# Designing a minibinder against a bacterial YdhR family protein

A lone glutamate stands out in the binding site of this bacterial YdhR family protein. It sits on a helix, surrounded by hydrophobic and uncharged polar residues.

Target sequence: MAQKLVQINFHYAIPKQQLQAGTDEALALIQQAPGLIWKIWIYNDQDKIAGGIYLFENEDTARAYANGPVVASLKNSPVFSDFNVRLFDIMREQSQATHAYLGGSFPH

Starting binder, 64 residues: SEEEEEEEESELFIIFFLLNILIELIKQLKKGDQPPEQKEHIMQMIRILMEALERALGRFLRNQ

Predicted structure:
């Protein structure tokens, strides 16, 4: 089954320090996400946009997370808005040639 | 002091943030349309949140 990438972006109406505190508390929940290989946590405090880029083992786990209760809770939070949730296939050859870690072995 | 108020407001934000997630997880369980494995995962997330809330409350209520 092919790996799947989830991209989530949202606006935050709180100071960056509160965003950071929220992400510190969410870490344990994200670490428990079934099929998650890694997450890159991202923010732009100038534009007040935060989110993540998630690599999942397959489409089923990616969709389960994207439609799951953690994402739903963020969508229902009064301090977050303008959610954008997108799923992507991965161009594996180009990604690996540019040194993206996709859960494989190091090059020989 | 202003620093103490900022710390208390930050802990209150953490508490509200955790409660919001907890409420959504409870709503998911009440619907009851999950497979057993998915239900167990939601229960594990609730346990994690309950522990985090206890710690955040302890920090907020520290006056000893």
């Amino acid at each position: 089954m092919a790996q799947k990438l989830v991209q989530i972006n949202f606006h935050y109406a709180i100071p960056k320090q509160q965003l950071q505190a929220g992400t510190d508390e969410a870490l344990a929940l994200i670490q428990q996400a079934p099929g998650l290989i890694w997450k890159i946590w991202i923010y732009n405090d100038q534009d007040k946009i935060a989110g993540g880029i998630y690599l999942f083992e397959n489409e089923d786990t990616a969709r389960a997370y994207a439609n799951g209760p953690v994402v739903a809770s963020l969508k229902n939070s009064p301090v977050f808005s303008d959610f954008n949730v997108r799923l992507f296939d991965i161009m594996r050859e180009q990604s690996q040639a540019t040194h993206a870690y996709l859960g494989g072995s190091f090059p020989h | 002091s202003e620093e103490e108020e900022e710390e208390e407001e930050s802990e209150l934000f953490i508490i509200f943030f955790l409660l919001n997630i907890l409420i959504e997880l409870i709503k998911q369980l009440k619907k009851g349309d999950q497979p057993p494995e998915q239900k167990e995962h939601i229960m594990q997330m609730i346990r994690i949140l309950m522990e985090a809330l206890e710690r955040a409350l302890g920090r907020f209520l520290r006056n000893q």

All structures and outcomes here are computed, and none has been confirmed by experiment.

The binder meets the target with two helices. On the first, Phe13, Phe17 and Ile21 form a hydrophobic stripe. On the second, Met45, Ile48 and Leu49 gather around target Leu29, while Arg59 forms a salt bridge with the target's glutamate, Glu25. Each mutant is made from and compared with the reference, meaning the best design so far.

## 1. F13H and H41I

The predicted outcome for F13H with H41I, set against the starting design, is a wash. Binder Phe13 rests against target Ile14 and Gln18, whereas His13 lies against Val79, and binder Ser10 picks up a hydrogen bond to Gln18. On the second helix, Ile41 keeps the old histidine's contact with target Pro34 but loses Gln32. These exchanges may offset one another, and neither mutation is kept.

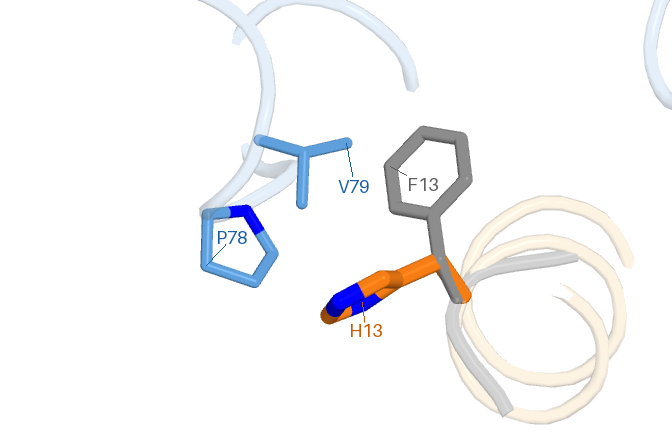
F13H near target Pro78 and Val79, with the old binder laid onto the new pose, the old side chain gray, the new one orange and target residues blue. These views use one predicted model apiece and draw its polar contacts as dashes; the text goes by what most predictions agree on, which may be fewer bonds.

## 2. F17T and A52N

Predicted binding after F17T and A52N is worse than that of the reference. Binder Phe17 reaches target Gly22, Glu25, Ala26 and Leu74, while binder Ala52 only grazes Glu25. The mutant cannot be placed reliably, so its contacts are unknown. Threonine is probably too small to bridge the target's helices as the ring does, though A52N may contribute.

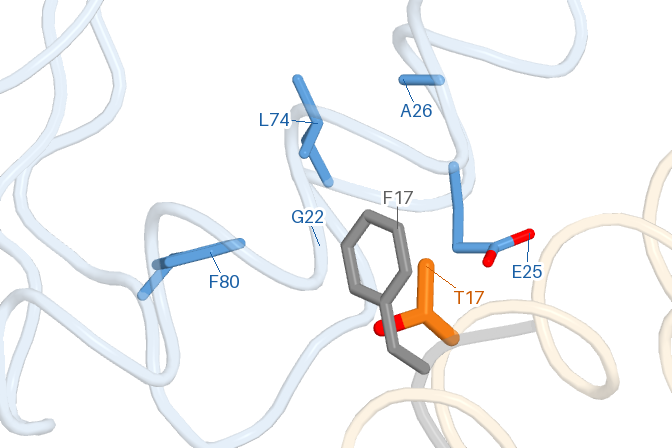
F17T beside target Gly22, Glu25, Ala26, Leu74 and Phe80.

## 3. I48Q and L49Y

Engineered into the reference, I48Q and L49Y are predicted to loosen binding. Both original side chains cover target Leu29, and binder Ile48 also meets Gln32. No dependable structure emerges for the mutant. A polar amide and a bulky phenol may be poor partners for a leucine, and both are dropped.

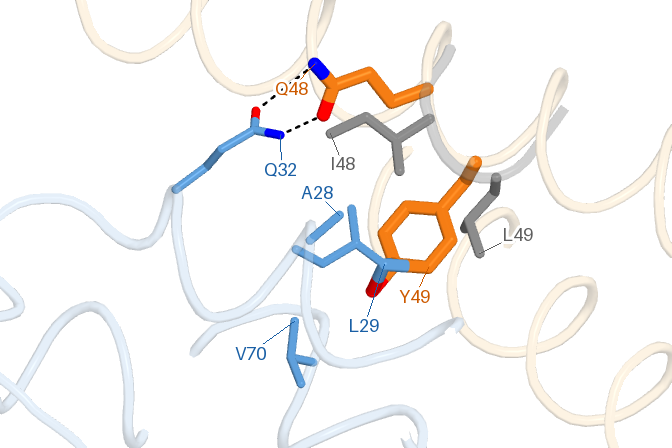
I48Q and L49Y with target Ala28, Leu29, Gln32 and Val70.

## 4. Q28H and H41N

The expected effect of Q28H with H41N is that binding gets much stronger. Binder His28 leans on target Pro69, as the glutamine does. Binder Asn41 stays against target Pro34 and trades simple contact with Gln32 for a hydrogen bond to its backbone. Binder Gln44 and Met45 also reach Gln32, while Ile48 leaves target Leu29.

The short amide plausibly anchors the second helix, but its effect cannot be separated from that of His28. This mutant becomes the reference.

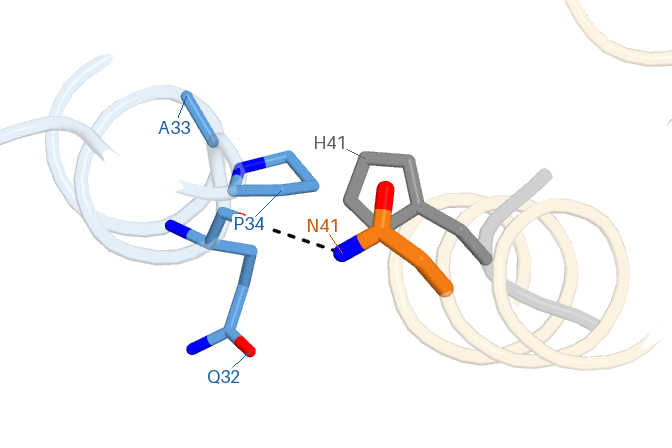
H41N next to target Gln32, Ala33 and Pro34.

## 5. F13S and I48A

The binder with F13S and I48A is expected to bind far less avidly than the reference. The mutations remove the ring that covers target Ile14 and Gln18 and the branched chain that meets target Ala28 and Gln32. The resulting pose is too uncertain to interpret, but stripping hydrophobic bulk from both helices is a likely cause.

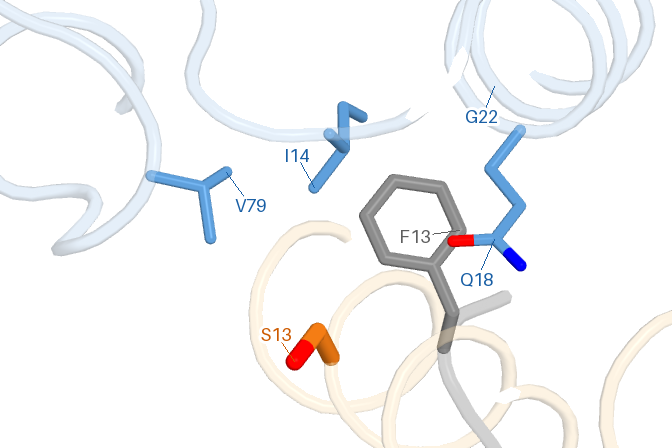
F13S among target Ile14, Gln18, Gly22 and Val79.

## 6. F13N and L25M

As modelled, the binder bearing F13N and L25M sticks far worse than the reference. Binder Asn13 hydrogen-bonds to target Gln18 but gives up Ile14. Binder Met25 keeps target Pro69 and adds Leu29, while binder Leu18 slips off target Glu25. One reading is that a hydrogen bond cannot replace the surface a ring buries, although methionine may share the blame.

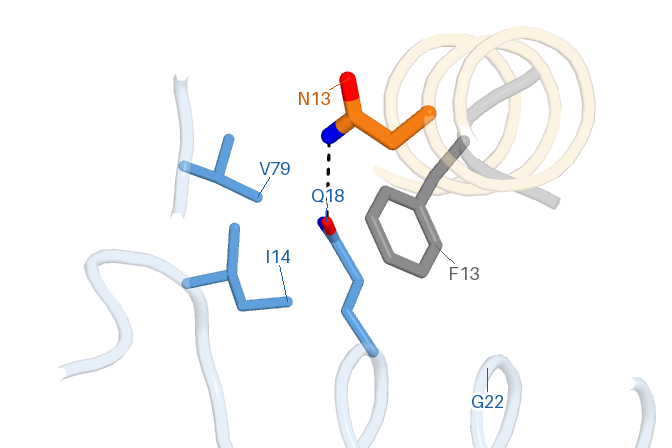
F13N with target Ile14, Gln18, Gly22 and Val79.

## 7. N20I and L49A

With the reference as the point of comparison, the computed outcome for N20I and L49A is a gain. Binder Asn20 only brushes target Ser73 and Ser77, whereas Ile20 settles against both and against Asn76. Binder position 49 by now makes only marginal contact with target Leu29, as either leucine or alanine. Elsewhere, binder Phe17 shifts from target Ala26 to Leu74, and Ile48 regains target Leu29.

Even polar residues offer carbon surface, which isoleucine may cover better than asparagine. Both mutations enter the reference.

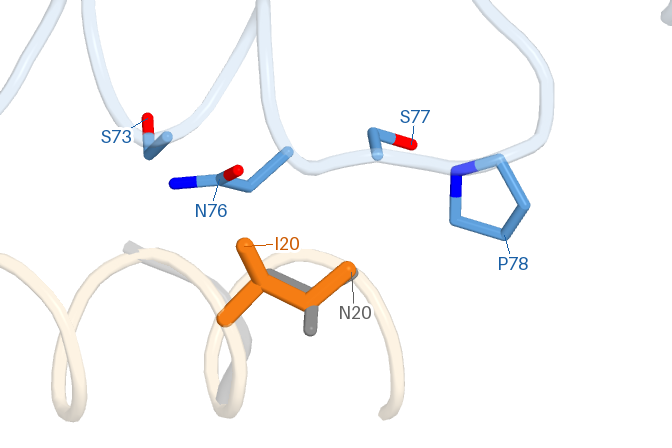
N20I alongside target Ser73, Asn76, Ser77 and Pro78.

## 8. E9K and F13S

Modelled binding after E9K and F13S is far worse than that of the reference. Binder position 9 skims target Gln18 with either charge. Binder Ser13 loses target Ile14 and scarcely reaches Gln18, and Phe17 moves from target Leu74 back to Ala26. The missing ring is the likelier cause, since mutant 5 shares F13S and fares similarly.

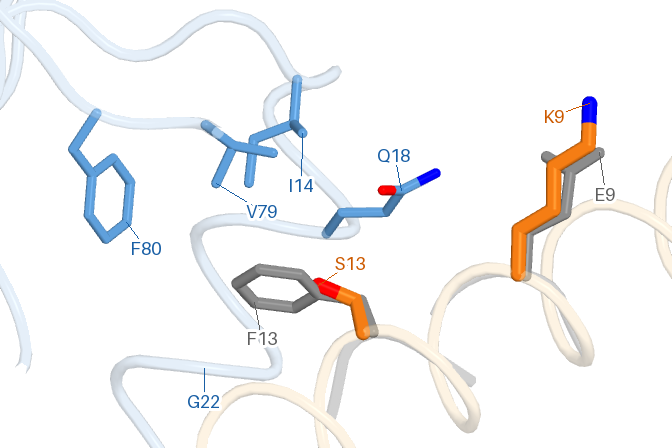
F13S and E9K with target Ile14, Gln18, Gly22, Val79 and Phe80.

## 9. E9N and F13L

Built into the reference, E9N and F13L loosen predicted binding. Binder Asn9 loses the glutamate's faint contact with target Gln18. Binder Leu13 retains target Ile14 and Gln18 and even adds Val79, so the contacts do not readily explain the loss. A flat ring may fit here better than a branched chain.

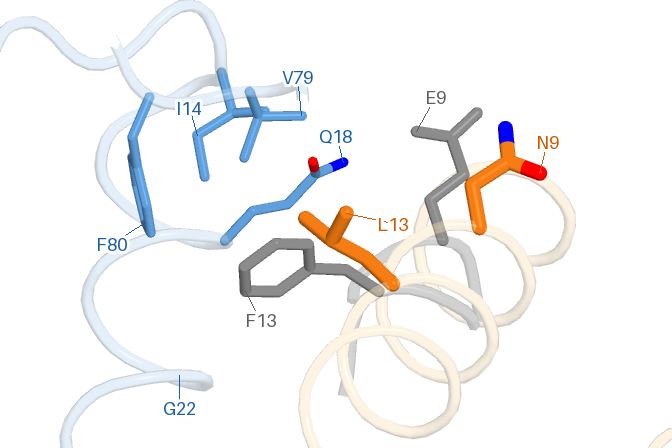
F13L and E9N near target Ile14, Gln18, Gly22, Val79 and Phe80.

## 10. I20A and M45E

The predicted effect of I20A with M45E is much weaker binding. Binder Ala20 gives up target Asn76 and Ser77 and hardly reaches Ser73. Binder Glu45 loses the methionine's contact with target Gln32 and brings a charge beside Leu29. Both lost packing and a partly buried carboxylate could be costly.

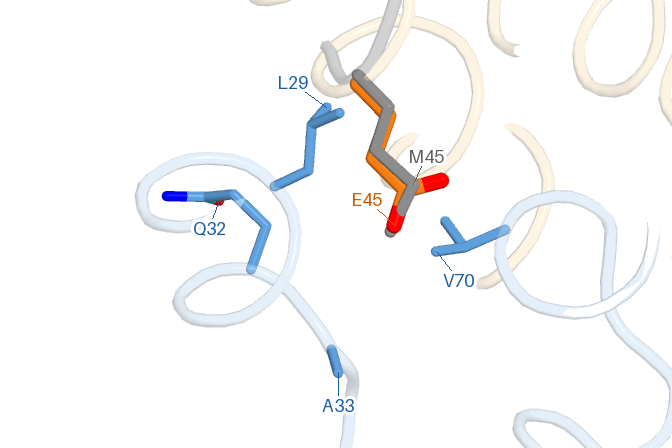
M45E beside target Leu29, Gln32, Ala33 and Val70.

## 11. S10T and I14V

The binder with S10T and I14V is predicted to bind more avidly than the reference. Binder Ser10 only skirts target Gln17, Gln18 and Ala21, while Thr10 hydrogen-bonds to Gln17 and rests on Gln18. Binder Val14 meets target Ala21 and Glu25, just as isoleucine does. Threonine's pairing of a hydroxyl with a methyl may suit the glutamines, though neither mutation is tested alone. Both are carried forward.

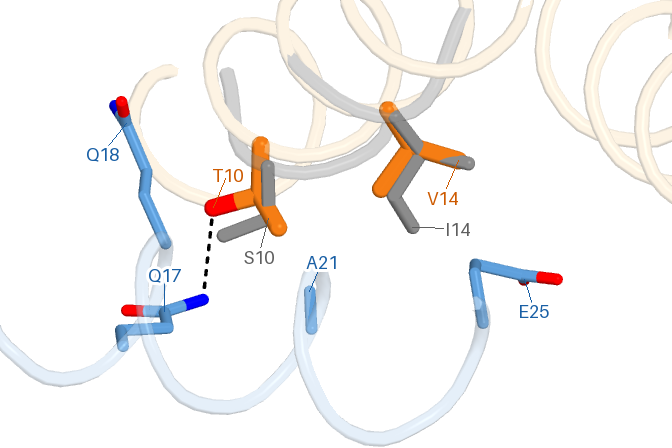
I14V and S10T with target Gln17, Gln18, Ala21 and Glu25.

## 12. E9I and R59T

The binder bearing E9I and R59T is computed to stick less well than the reference. Binder position 9 remains at the fringe of target Gln18. Binder Thr59 makes no lasting contact, so the salt bridge to target Glu25 disappears, and binder Phe16 also leaves target Pro78. Losing the charge pair is the most direct candidate for the decline.

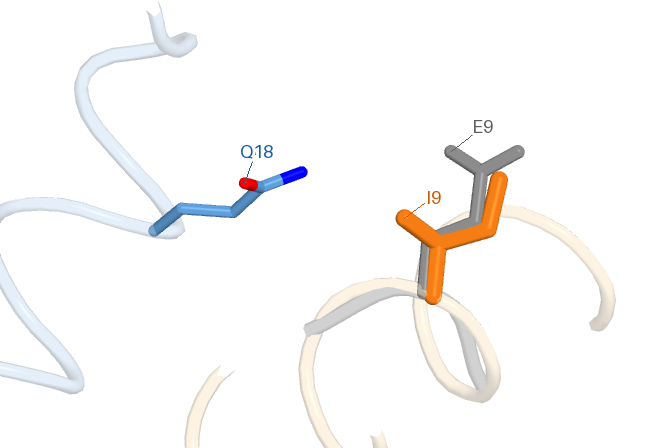
E9I near target Gln18.

## 13. L18R and I21V

The predicted outcome for L18R with I21V, relative to the reference, is a large loss. Binder Arg18 keeps the leucine's contact with target Glu25 and adds a salt bridge. Binder Val21 retains target Ser73 but exchanges Leu29 for Glu25. Along the same helix, Phe17 moves from target Gly22 toward Ser77 and Phe80, and Thr10 loses its hydrogen bond. The extra salt bridge apparently cannot make up for this rearranged packing.

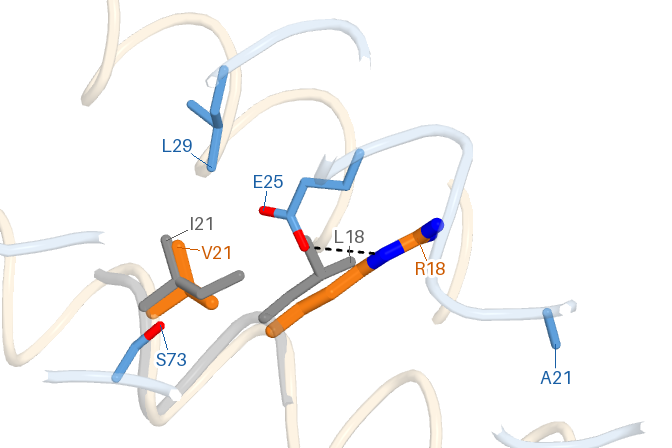
I21V and L18R with target Ala21, Glu25, Leu29 and Ser73.

## 14. F13L and L25F

Computed binding after F13L and L25F is much worse than that of the reference. Binder Leu13 meets target Ile14, Gln18 and Val79, as Phe13 now does, and binder Phe25 adds target Val70 to Pro69. However, Thr10 loses its hydrogen bond to target Gln17, and Asn41 leaves target Pro34. The altered shapes may unsettle both ends of the interface.

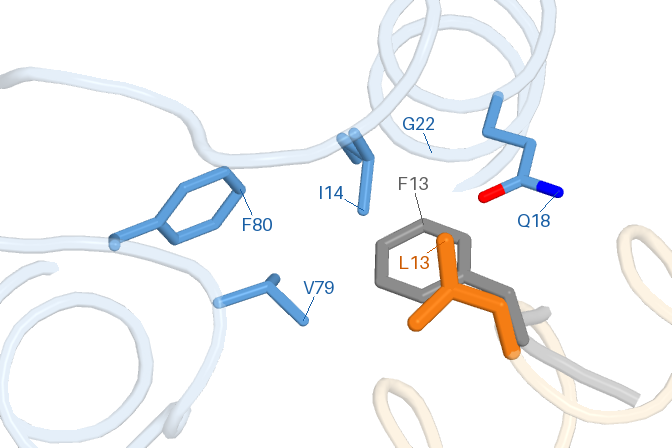
F13L among target Ile14, Gln18, Gly22, Val79 and Phe80.

## 15. E24A and M45L

Introduced into the reference, E24A and M45L roughly preserve predicted binding. Binder Ala24 keeps target Ser73 but loses Pro69, Ala72 and a hydrogen bond to Asn76. Binder Leu45 covers target Leu29 and Gln32 as methionine does. The glutamate's extra contacts seem dispensable, unless leucine compensates for them. The reference stays unchanged.

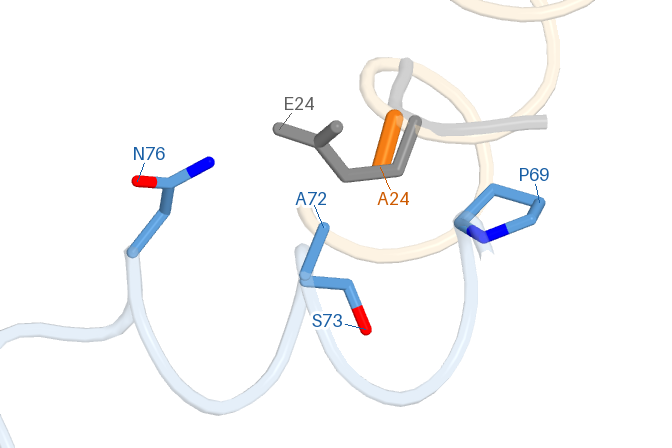
E24A beside target Pro69, Ala72, Ser73 and Asn76.

## 16. F16Y and I48V

The expected effect of F16Y and I48V is that binding gets far weaker. Either ring at binder position 16 rests on target Pro78. Binder Val48 holds target Ala28 and Leu29 but no longer reaches Gln32, and Phe17 gains target Phe80. The shorter chain or the added hydroxyl could be responsible, but such modest contact changes do not explain the size of the loss.

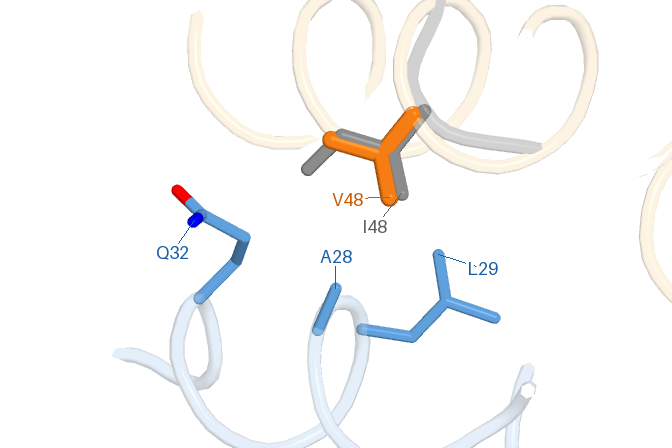
I48V with target Ala28, Leu29 and Gln32.

## The final design

Mutant 11 is the best overall and is predicted to bind far better than the starting design. It carries S10T, I14V, N20I, Q28H, H41N and L49A.

Final sequence: SEEEEEEEETELFVIFFLLIILIELIKHLKKGDQPPEQKENIMQMIRIAMEALERALGRFLRNQ

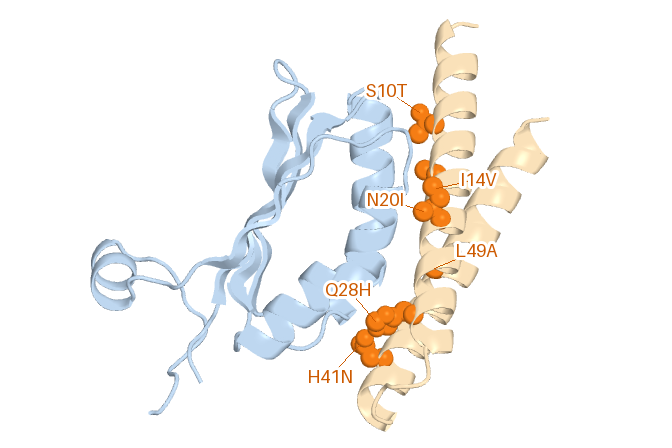
The final complex, with the target pale blue, the binder pale orange and side chains that differ from the start as orange spheres.

## What this target wants from a binder

Because the mutations come in pairs, preferences at single positions are inferences. On the binder's first helix, the predictions favor a ring at position 13 against target Ile14, Gln18 and Val79, and phenylalanine at 17 between target Gly22 and Leu74. They also favor isoleucine at 20, over target Ser73, Asn76 and Ser77, and at 21, against target Leu29. On the second helix, they favor methionine or leucine at 45 and isoleucine at 48, covering target Leu29 and Gln32.

Around this core, the favored polar contacts join binder Thr10 to target Gln17, binder Asn41 to the backbone of target Gln32, and binder Arg59 to target Glu25. Binder positions 24 and 49 appear to tolerate alanine.

The predictions argue against serine, asparagine or leucine at binder position 13, smaller or more polar residues at 17, 20, 21 and 48, a negative charge at 45, and removal of Arg59. A new hydrogen bond or salt bridge is not expected to help when core packing is lost along with it.